# Side-chain mutations in a helical minibinder against the ATP synthase epsilon chain

The site on the ATP synthase epsilon chain from Pseudomonadota poses a problem of mixed chemistry. Its strands expose leucine and phenylalanine side chains alongside acidic and polar groups, so a binder must cover a greasy surface while accommodating neighbors that would otherwise be satisfied by water.

Target sequence: MSTILCNIVSAESEIFSGQVEMVVATGTLGELGITPGHSQLLTGIKAGPVKLILEGGEEKVFFLSGGFIEVQPDAVTLLSDVAERAEDIDEAEAERAKELAERARDDASSDVDFSKAKAELAEVAARLQTLRKMRKK

Starting binder, 85 residues: MRLSEFLRWFASLSFAEQVRFARRILEEGFEELMRRLWAEAEAEAEGSEDPEEVREEFRRNMRELWRLYRRAQREAVREIEAEEQ

Structure prediction before any mutation:
Amino acid sequence: MSTILCNIVSAESEIFSGQVEMVVATGTLGELGITPGHSQLLTGIKAGPVKLILEGGEEKVFFLSGGFIEVQPDAVTLLSDVAERAEDIDEAEAERAKELAERARDDASSDVDFSKAKAELAEVAARLQTLRKMRKK
Amino acid sequence: MRLSEFLRWFASLSFAEQVRFARRILEEGFEELMRRLWAEAEAEAEGSEDPEEVREEFRRNMRELWRLYRRAQREAVREIEAEEQ
């Protein structure tokens, strides 16, 4: 088998369904490269890019805000709260969100406020990273 | 415990109760819970005449649970933040 069925779903919609040669994602326990016949696994995924390598070598890149990946020998399912194609990311909006999160971090007056600002900054940075991965910079 | 039983319970809670749950469990606790429920579903699938149906049912239930949990988790974070102001 040279391909595996890959489904990327958000809580409310299906973002992608198709046969792929490989899925690359960042698991909470480490980087994952999933090919057909990979051992079974359920683990969390961090906010960041997910890259799909399709038959014929075409690549698709998605931003996922975090969630879970379930791996079976012949199917991979990625579940995320937010999932969007990398080409749909608004770079100017993402840069503004980064500035706001940096300001909130610098102005934080409690551990909870600081932790929230760090999480927001990490998410927006992951969205920008996804754009750059798509653009091959 | 089976994911379908956990989902039925969690879905029966009010939103406020779901938020209290999300405040207690933390992100790492929820991931560990999901791994345990998945392991039980895989064991059930291995003993089933139709393993793929068991797995499909798990995926449907996990998607619905994730929808409910994430909504509650976002509110739990906002509540914690407000308390620290």

All structures and effects on binding described here come from a structure prediction model, and none has been measured.

The binder initially meets target L42, F68 and L79 and their polar surroundings with helix 3 (contact positions 30 to 42) and helix 4 (59 to 74). Each step mutates the parent, meaning the best design so far. Residues belong to the binder unless labelled as the target's.

## Step 1: M to Y at position 62 and I to Y at position 80

Put simply, these mutations are predicted to make the binder hold the target far less tightly. In helix 4, M62 rests against target L42, F68 and L79, whereas Y62 keeps only target F68 and L79. Position 80 goes from no stable contact to grazing target V112, and E52 comes near the like charge of target D74. A rigid ring may fit less well than flexible methionine, although neither mutation is tested alone.

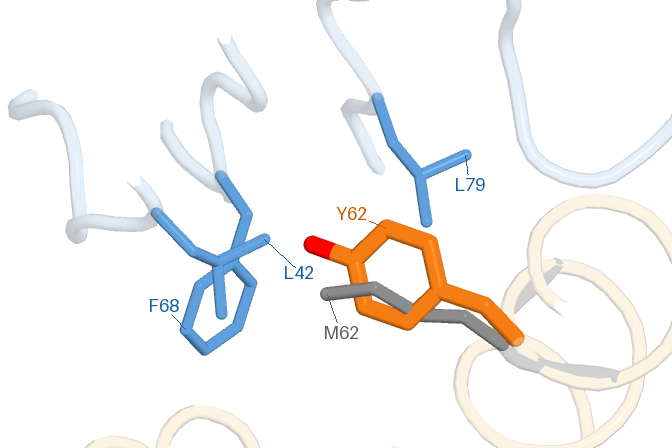
M to Y at position 62 beside target L42, F68 and L79, with the old side chain gray, the new one orange and target residues blue. Only one of the repeated predictions is pictured each time, with dashes for its possible hydrogen bonds; the text goes by what most predictions agree on, which may be fewer bonds.

## Step 2: R to M at position 59 and I to A at position 80

Set against the parent, this variant binds far more weakly in the model, which cannot place it reliably. R59 in helix 4 forms a salt bridge with target E70 that uncharged methionine cannot reproduce. Since I80 has no lasting contact, the missing charge is the likelier cause.

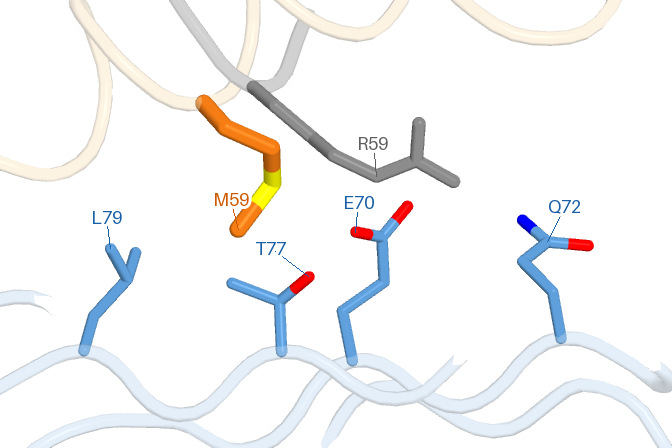
R to M at position 59, near target E70, Q72, T77 and L79.

## Step 3: E to D at position 31 and E to A at position 42

For the binder carrying this pair, computed association is strongly disfavored relative to the parent, and its placement is uncertain. In helix 3, E31 hydrogen-bonds to target T28, T43 and the G44 backbone and lies against target F68. E42 hydrogen-bonds to target Q40 and Q72. Aspartate has less reach and alanine has no polar side chain, so either could be responsible.

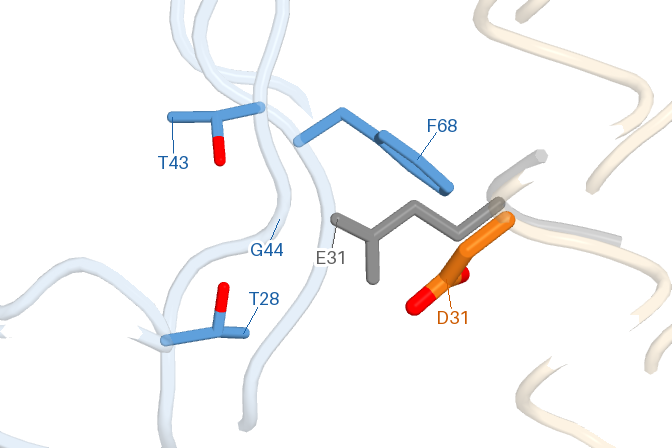
E to D at position 31, near target T28, T43, G44 and F68.

## Step 4: E to H at position 31

The H31 variant is predicted to bind less tightly than the parent. Histidine lies against target T28 and F68 but makes none of the glutamate's hydrogen bonds, and R35 loses contact with target L42. Packing alone apparently does not replace the carboxylate in this pose.

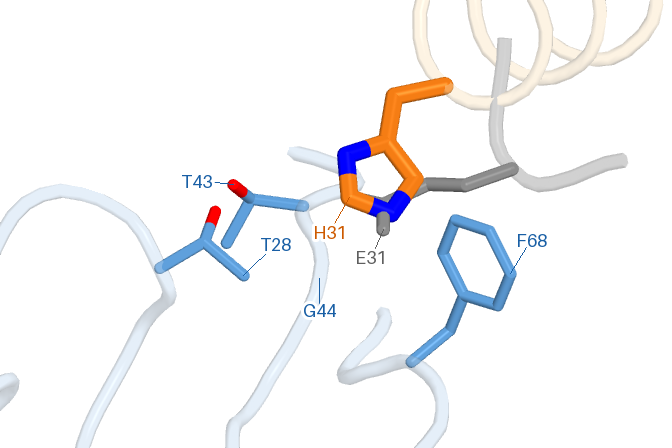
E to H at position 31, with target T28, T43, G44 and F68.

## Step 5: R to V at position 63

The V63 variant probably binds less strongly, according to the model. R63 reaches from helix 4 to hydrogen-bond with the backbone of target S10, in a loop. Valine only brushes target V9 and L79, while R35 and M62 both lose target L42. A short, nonpolar side chain seems poorly suited to this backbone site.

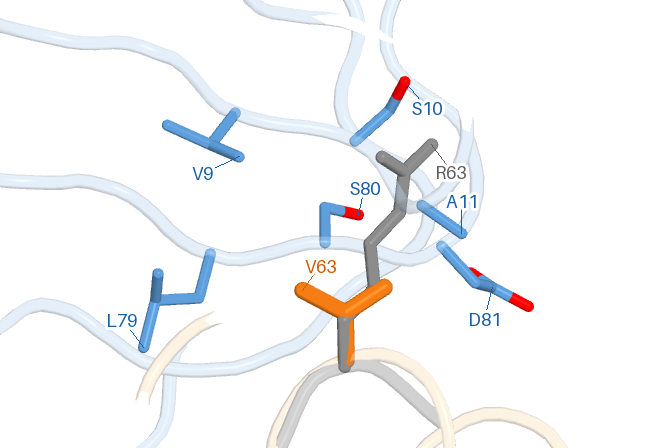
R to V at position 63 near target V9, S10 and L79, with the old binder laid onto the new pose.

## Step 6: R to I at position 63

This mutation is expected to loosen the binder's hold. Isoleucine also gives up the bond to target S10 and makes just slight contact with target L79. Elsewhere, R55 settles against target Q72 and E52 nears target D74. Together with valine, this suggests that position 63 needs a long hydrogen-bond donor.

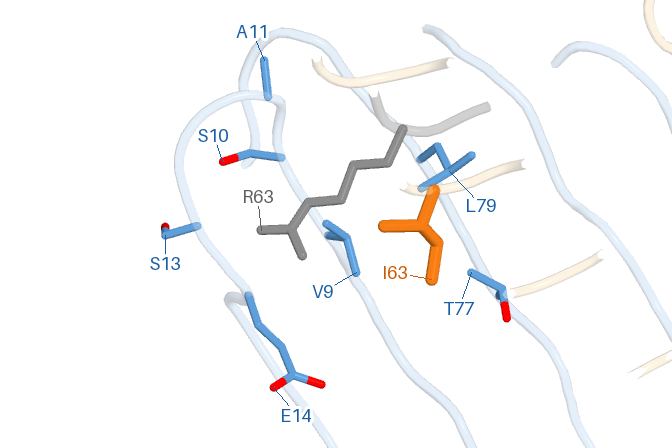
R to I at position 63, near target V9, S10, S13 and L79.

## Step 7: M to R at position 62

Compared with the parent, the R62 variant has far weaker predicted binding and no dependable pose. The mutation puts a charge where methionine contacts target L42, F68 and L79. Shielding that charge from water among nonpolar groups would plausibly be costly.

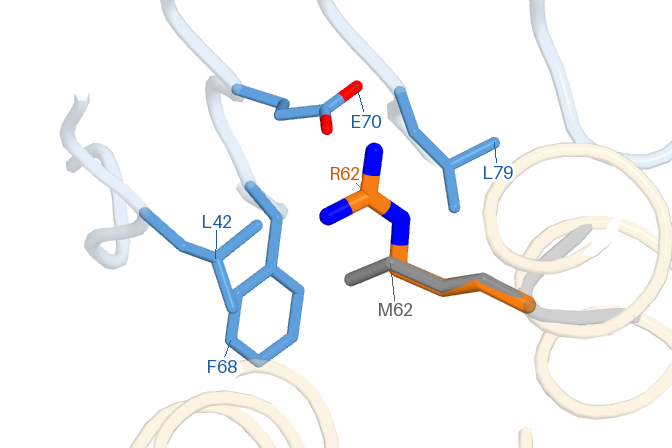
M to R at position 62 near target L42, F68, E70 and L79, with the variant laid onto the parent's pose.

## Step 8: M to Y at position 34 and R to H at position 74

With these mutations, modelled association is heavily disfavored, and no clear binding arrangement emerges. In the parent, M34 in helix 3 leans on target F68, and R74 in helix 4 pairs with target D81. Tyrosine may crowd the first site, and the shorter, mostly neutral histidine may forfeit the salt bridge. Their effects cannot be separated.

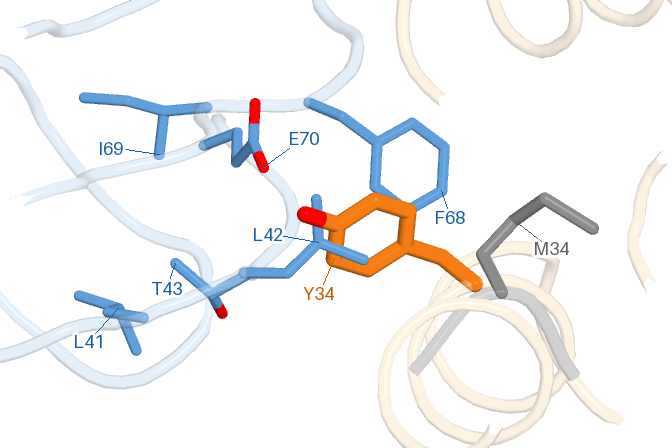
M to Y at position 34 near target L42, T43 and F68, with the variant laid onto the parent's pose.

## Step 9: R to W at position 55 and R to V at position 67

This variant is computed to bind much less tightly than the parent, with its position on the target unresolved. Both arginines lie in helix 4, where R55 skims target Q40 and Q72 and R67 rests on target A11. These modest contacts do not explain so large a loss, although removing positive charge opposite an acidic surface may contribute.

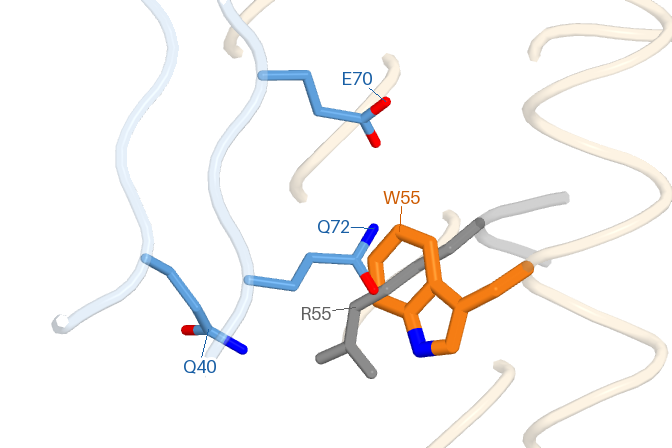
R to W at position 55, near target Q40, E70 and Q72.

## Step 10: R to Y at position 35 and R to S at position 55

By the prediction, this variant probably binds far less strongly, and it docks in no trustworthy way. Tyrosine replaces the helix 3 arginine lying on target L42, while serine has little reach toward target Q40 and Q72. Positive charge is again removed, but the cause remains open.

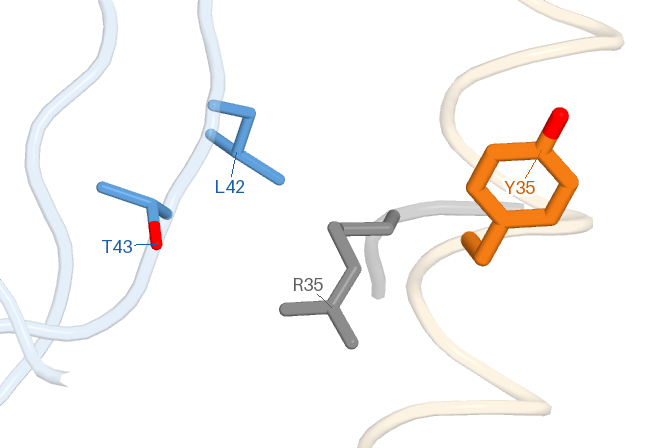
R to Y at position 35 near target L42 and T43, with the variant laid onto the parent's pose.

## Step 11: E to P at position 31 and E to A at position 84

In short, these mutations greatly weaken predicted binding and leave the pose undetermined. Proline cannot make the side-chain hydrogen bonds of E31 and may distort helix 3. E84, late in helix 4, has no persistent target contact in the parent, so suspicion falls mainly on the proline.

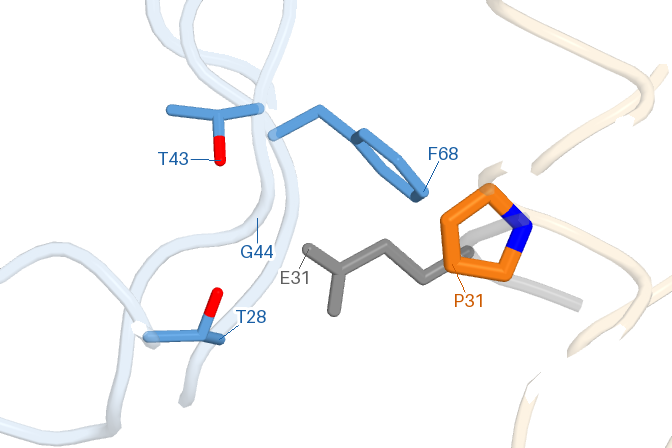
E to P at position 31, near target T28, T43, G44 and F68.

## Step 12: R to F at position 35 and E to I at position 42

This variant and the parent bind about equally in the model, and the parent is retained. F35 has only a glancing contact with target L42. I42 brushes target Q40, shedding both the glutamate's hydrogen bonding and its proximity to the like charge of target E70.

The pose shifts, and E31 loses its hydrogen bonds, while R55 meets target Q72 and P73 and forms a salt bridge with target D74. Gains and losses may roughly cancel.

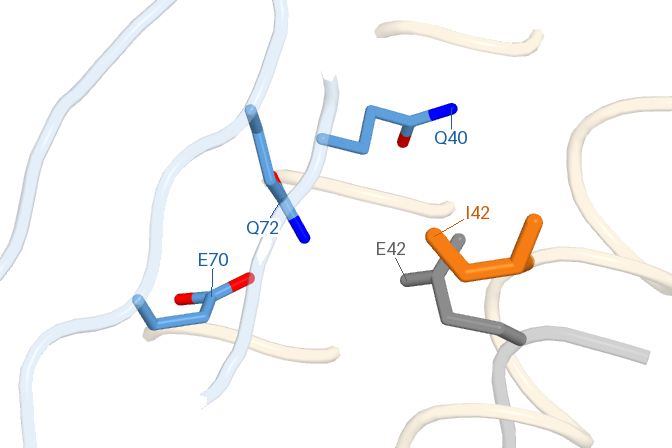
E to I at position 42, near target Q40, E70 and Q72.

## Step 13: W to F at position 66

For the binder carrying F66, predicted association is favored over the parent, and this variant becomes the new parent. W66 in helix 4 covers target G67, F68 and L79. Phenylalanine keeps these and adds target S80 and D81, suggesting that the smaller ring seats more closely against the strands.

R55 also comes to rest on target Q72, and E52 approaches target D74. Both shifts accompanied the weaker prediction in step 6, so they are unlikely to account for the gain alone.

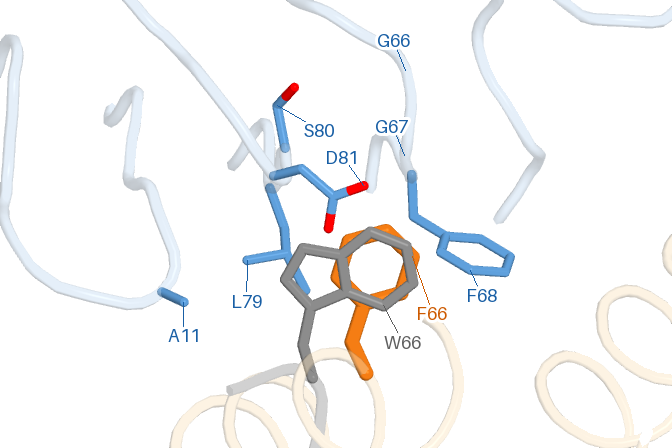
W to F at position 66, with target G67, F68, L79, S80 and D81.

## Step 14: R to G at position 55 and Q to I at position 85

This variant is predicted to bind much less tightly than the F66 parent and has no well-defined pose. Glycine removes the side chain lying on target Q72 and may destabilize helix 4. The terminal Q85 only grazes target V112, so position 55 is the more plausible, though unproven, cause.

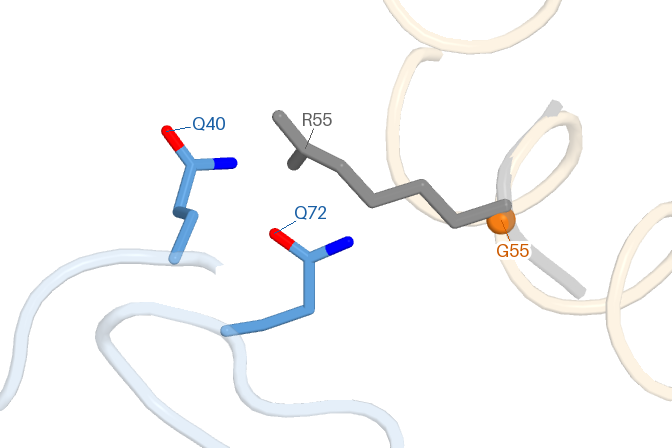
R to G at position 55 near target Q40 and Q72, with the variant laid onto the parent's pose.

## Step 15: E to Q at position 42 and R to K at position 70

The computed result is that this variant probably binds more strongly, and both mutations are carried forward with F66. Q42 keeps the hydrogen bond to target Q72, loses that to target Q40, and no longer places a negative charge beside target E70. In helix 4, K70 still lies against target D81 but lacks the arginine's salt bridge. Relief of repulsion is a reasonable explanation, although the pairing prevents crediting either mutation.

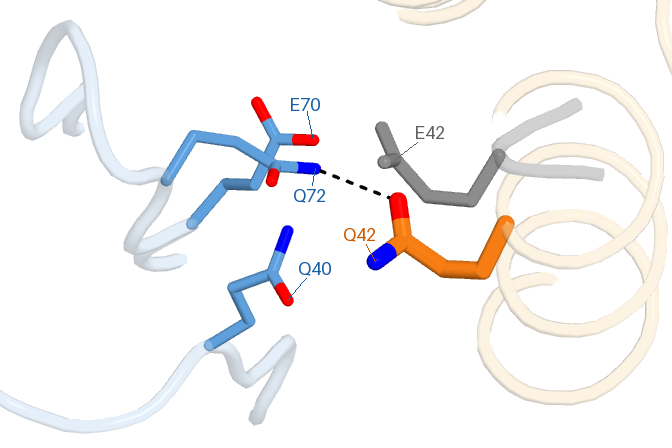
E to Q at position 42, near target Q40, E70 and Q72.

## Step 16: E to A at position 31 and W to F at position 38

Put simply, this pair is expected to weaken binding, so the parent stands. A31 keeps contact with target F68 but loses the hydrogen bonds to target T28 and G44. In helix 3, F38 preserves the tryptophan's packing on target Q40, L41, L42 and E70 and adds target Q72, but cannot hydrogen-bond to target E70.

Q42 and F58 gain packing, yet the polar links from Q42 to target Q72, R59 to target E70 and R63 to target S10 disappear. The added packing apparently fails to compensate.

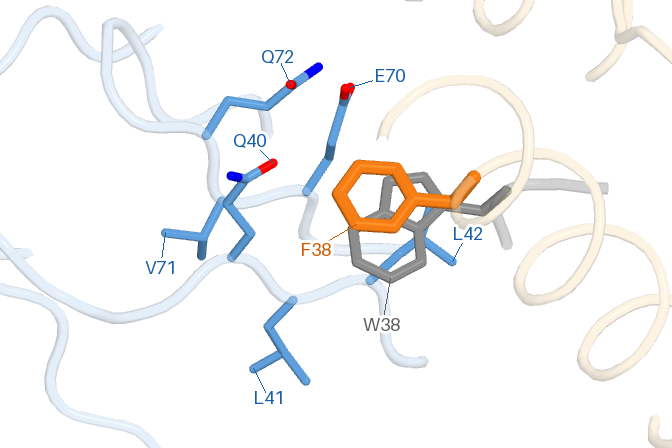
W to F at position 38, with target Q40, L41, L42, E70 and Q72.

## Final design

The best design comes from step 15 and carries Q42, F66 and K70. It is predicted to bind far better than the starting binder, with a confidently modelled interface.

Final sequence: MRLSEFLRWFASLSFAEQVRFARRILEEGFEELMRRLWAEAQAEAEGSEDPEEVREEFRRNMRELFRLYKRAQREAVREIEAEEQ

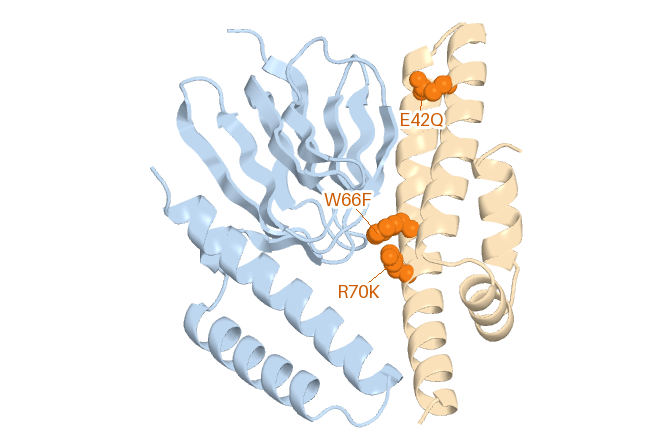
The final complex, with the target pale blue, the binder pale orange and side chains that differ from the start as orange spheres.

## What the predictions favor

The predictions favor nonpolar cover for target L42, F68 and L79, supplied by F30, M34, W38, M62 and F66. Single mutations support phenylalanine over tryptophan at position 66 and methionine over arginine at position 62.

Around this center, they favor polar side chains with sufficient reach. Single mutations support E31, facing target T28 and G44, and R63, facing the target S10 loop. Less directly, the models favor W38 as a donor to target E70, neutral Q42 (tested only with K70) beside target Q72, and R59 and R74 opposite target E70, D74 and D81. Every variant replacing R55 has far weaker predicted binding, though each carries a second mutation.

The changes to avoid, on this computed evidence, are charge in the nonpolar center, branched nonpolar residues at position 63 and, more tentatively, tyrosine at position 34 or 62, helix-breaking residues and loss of the arginines facing the target's acidic groups.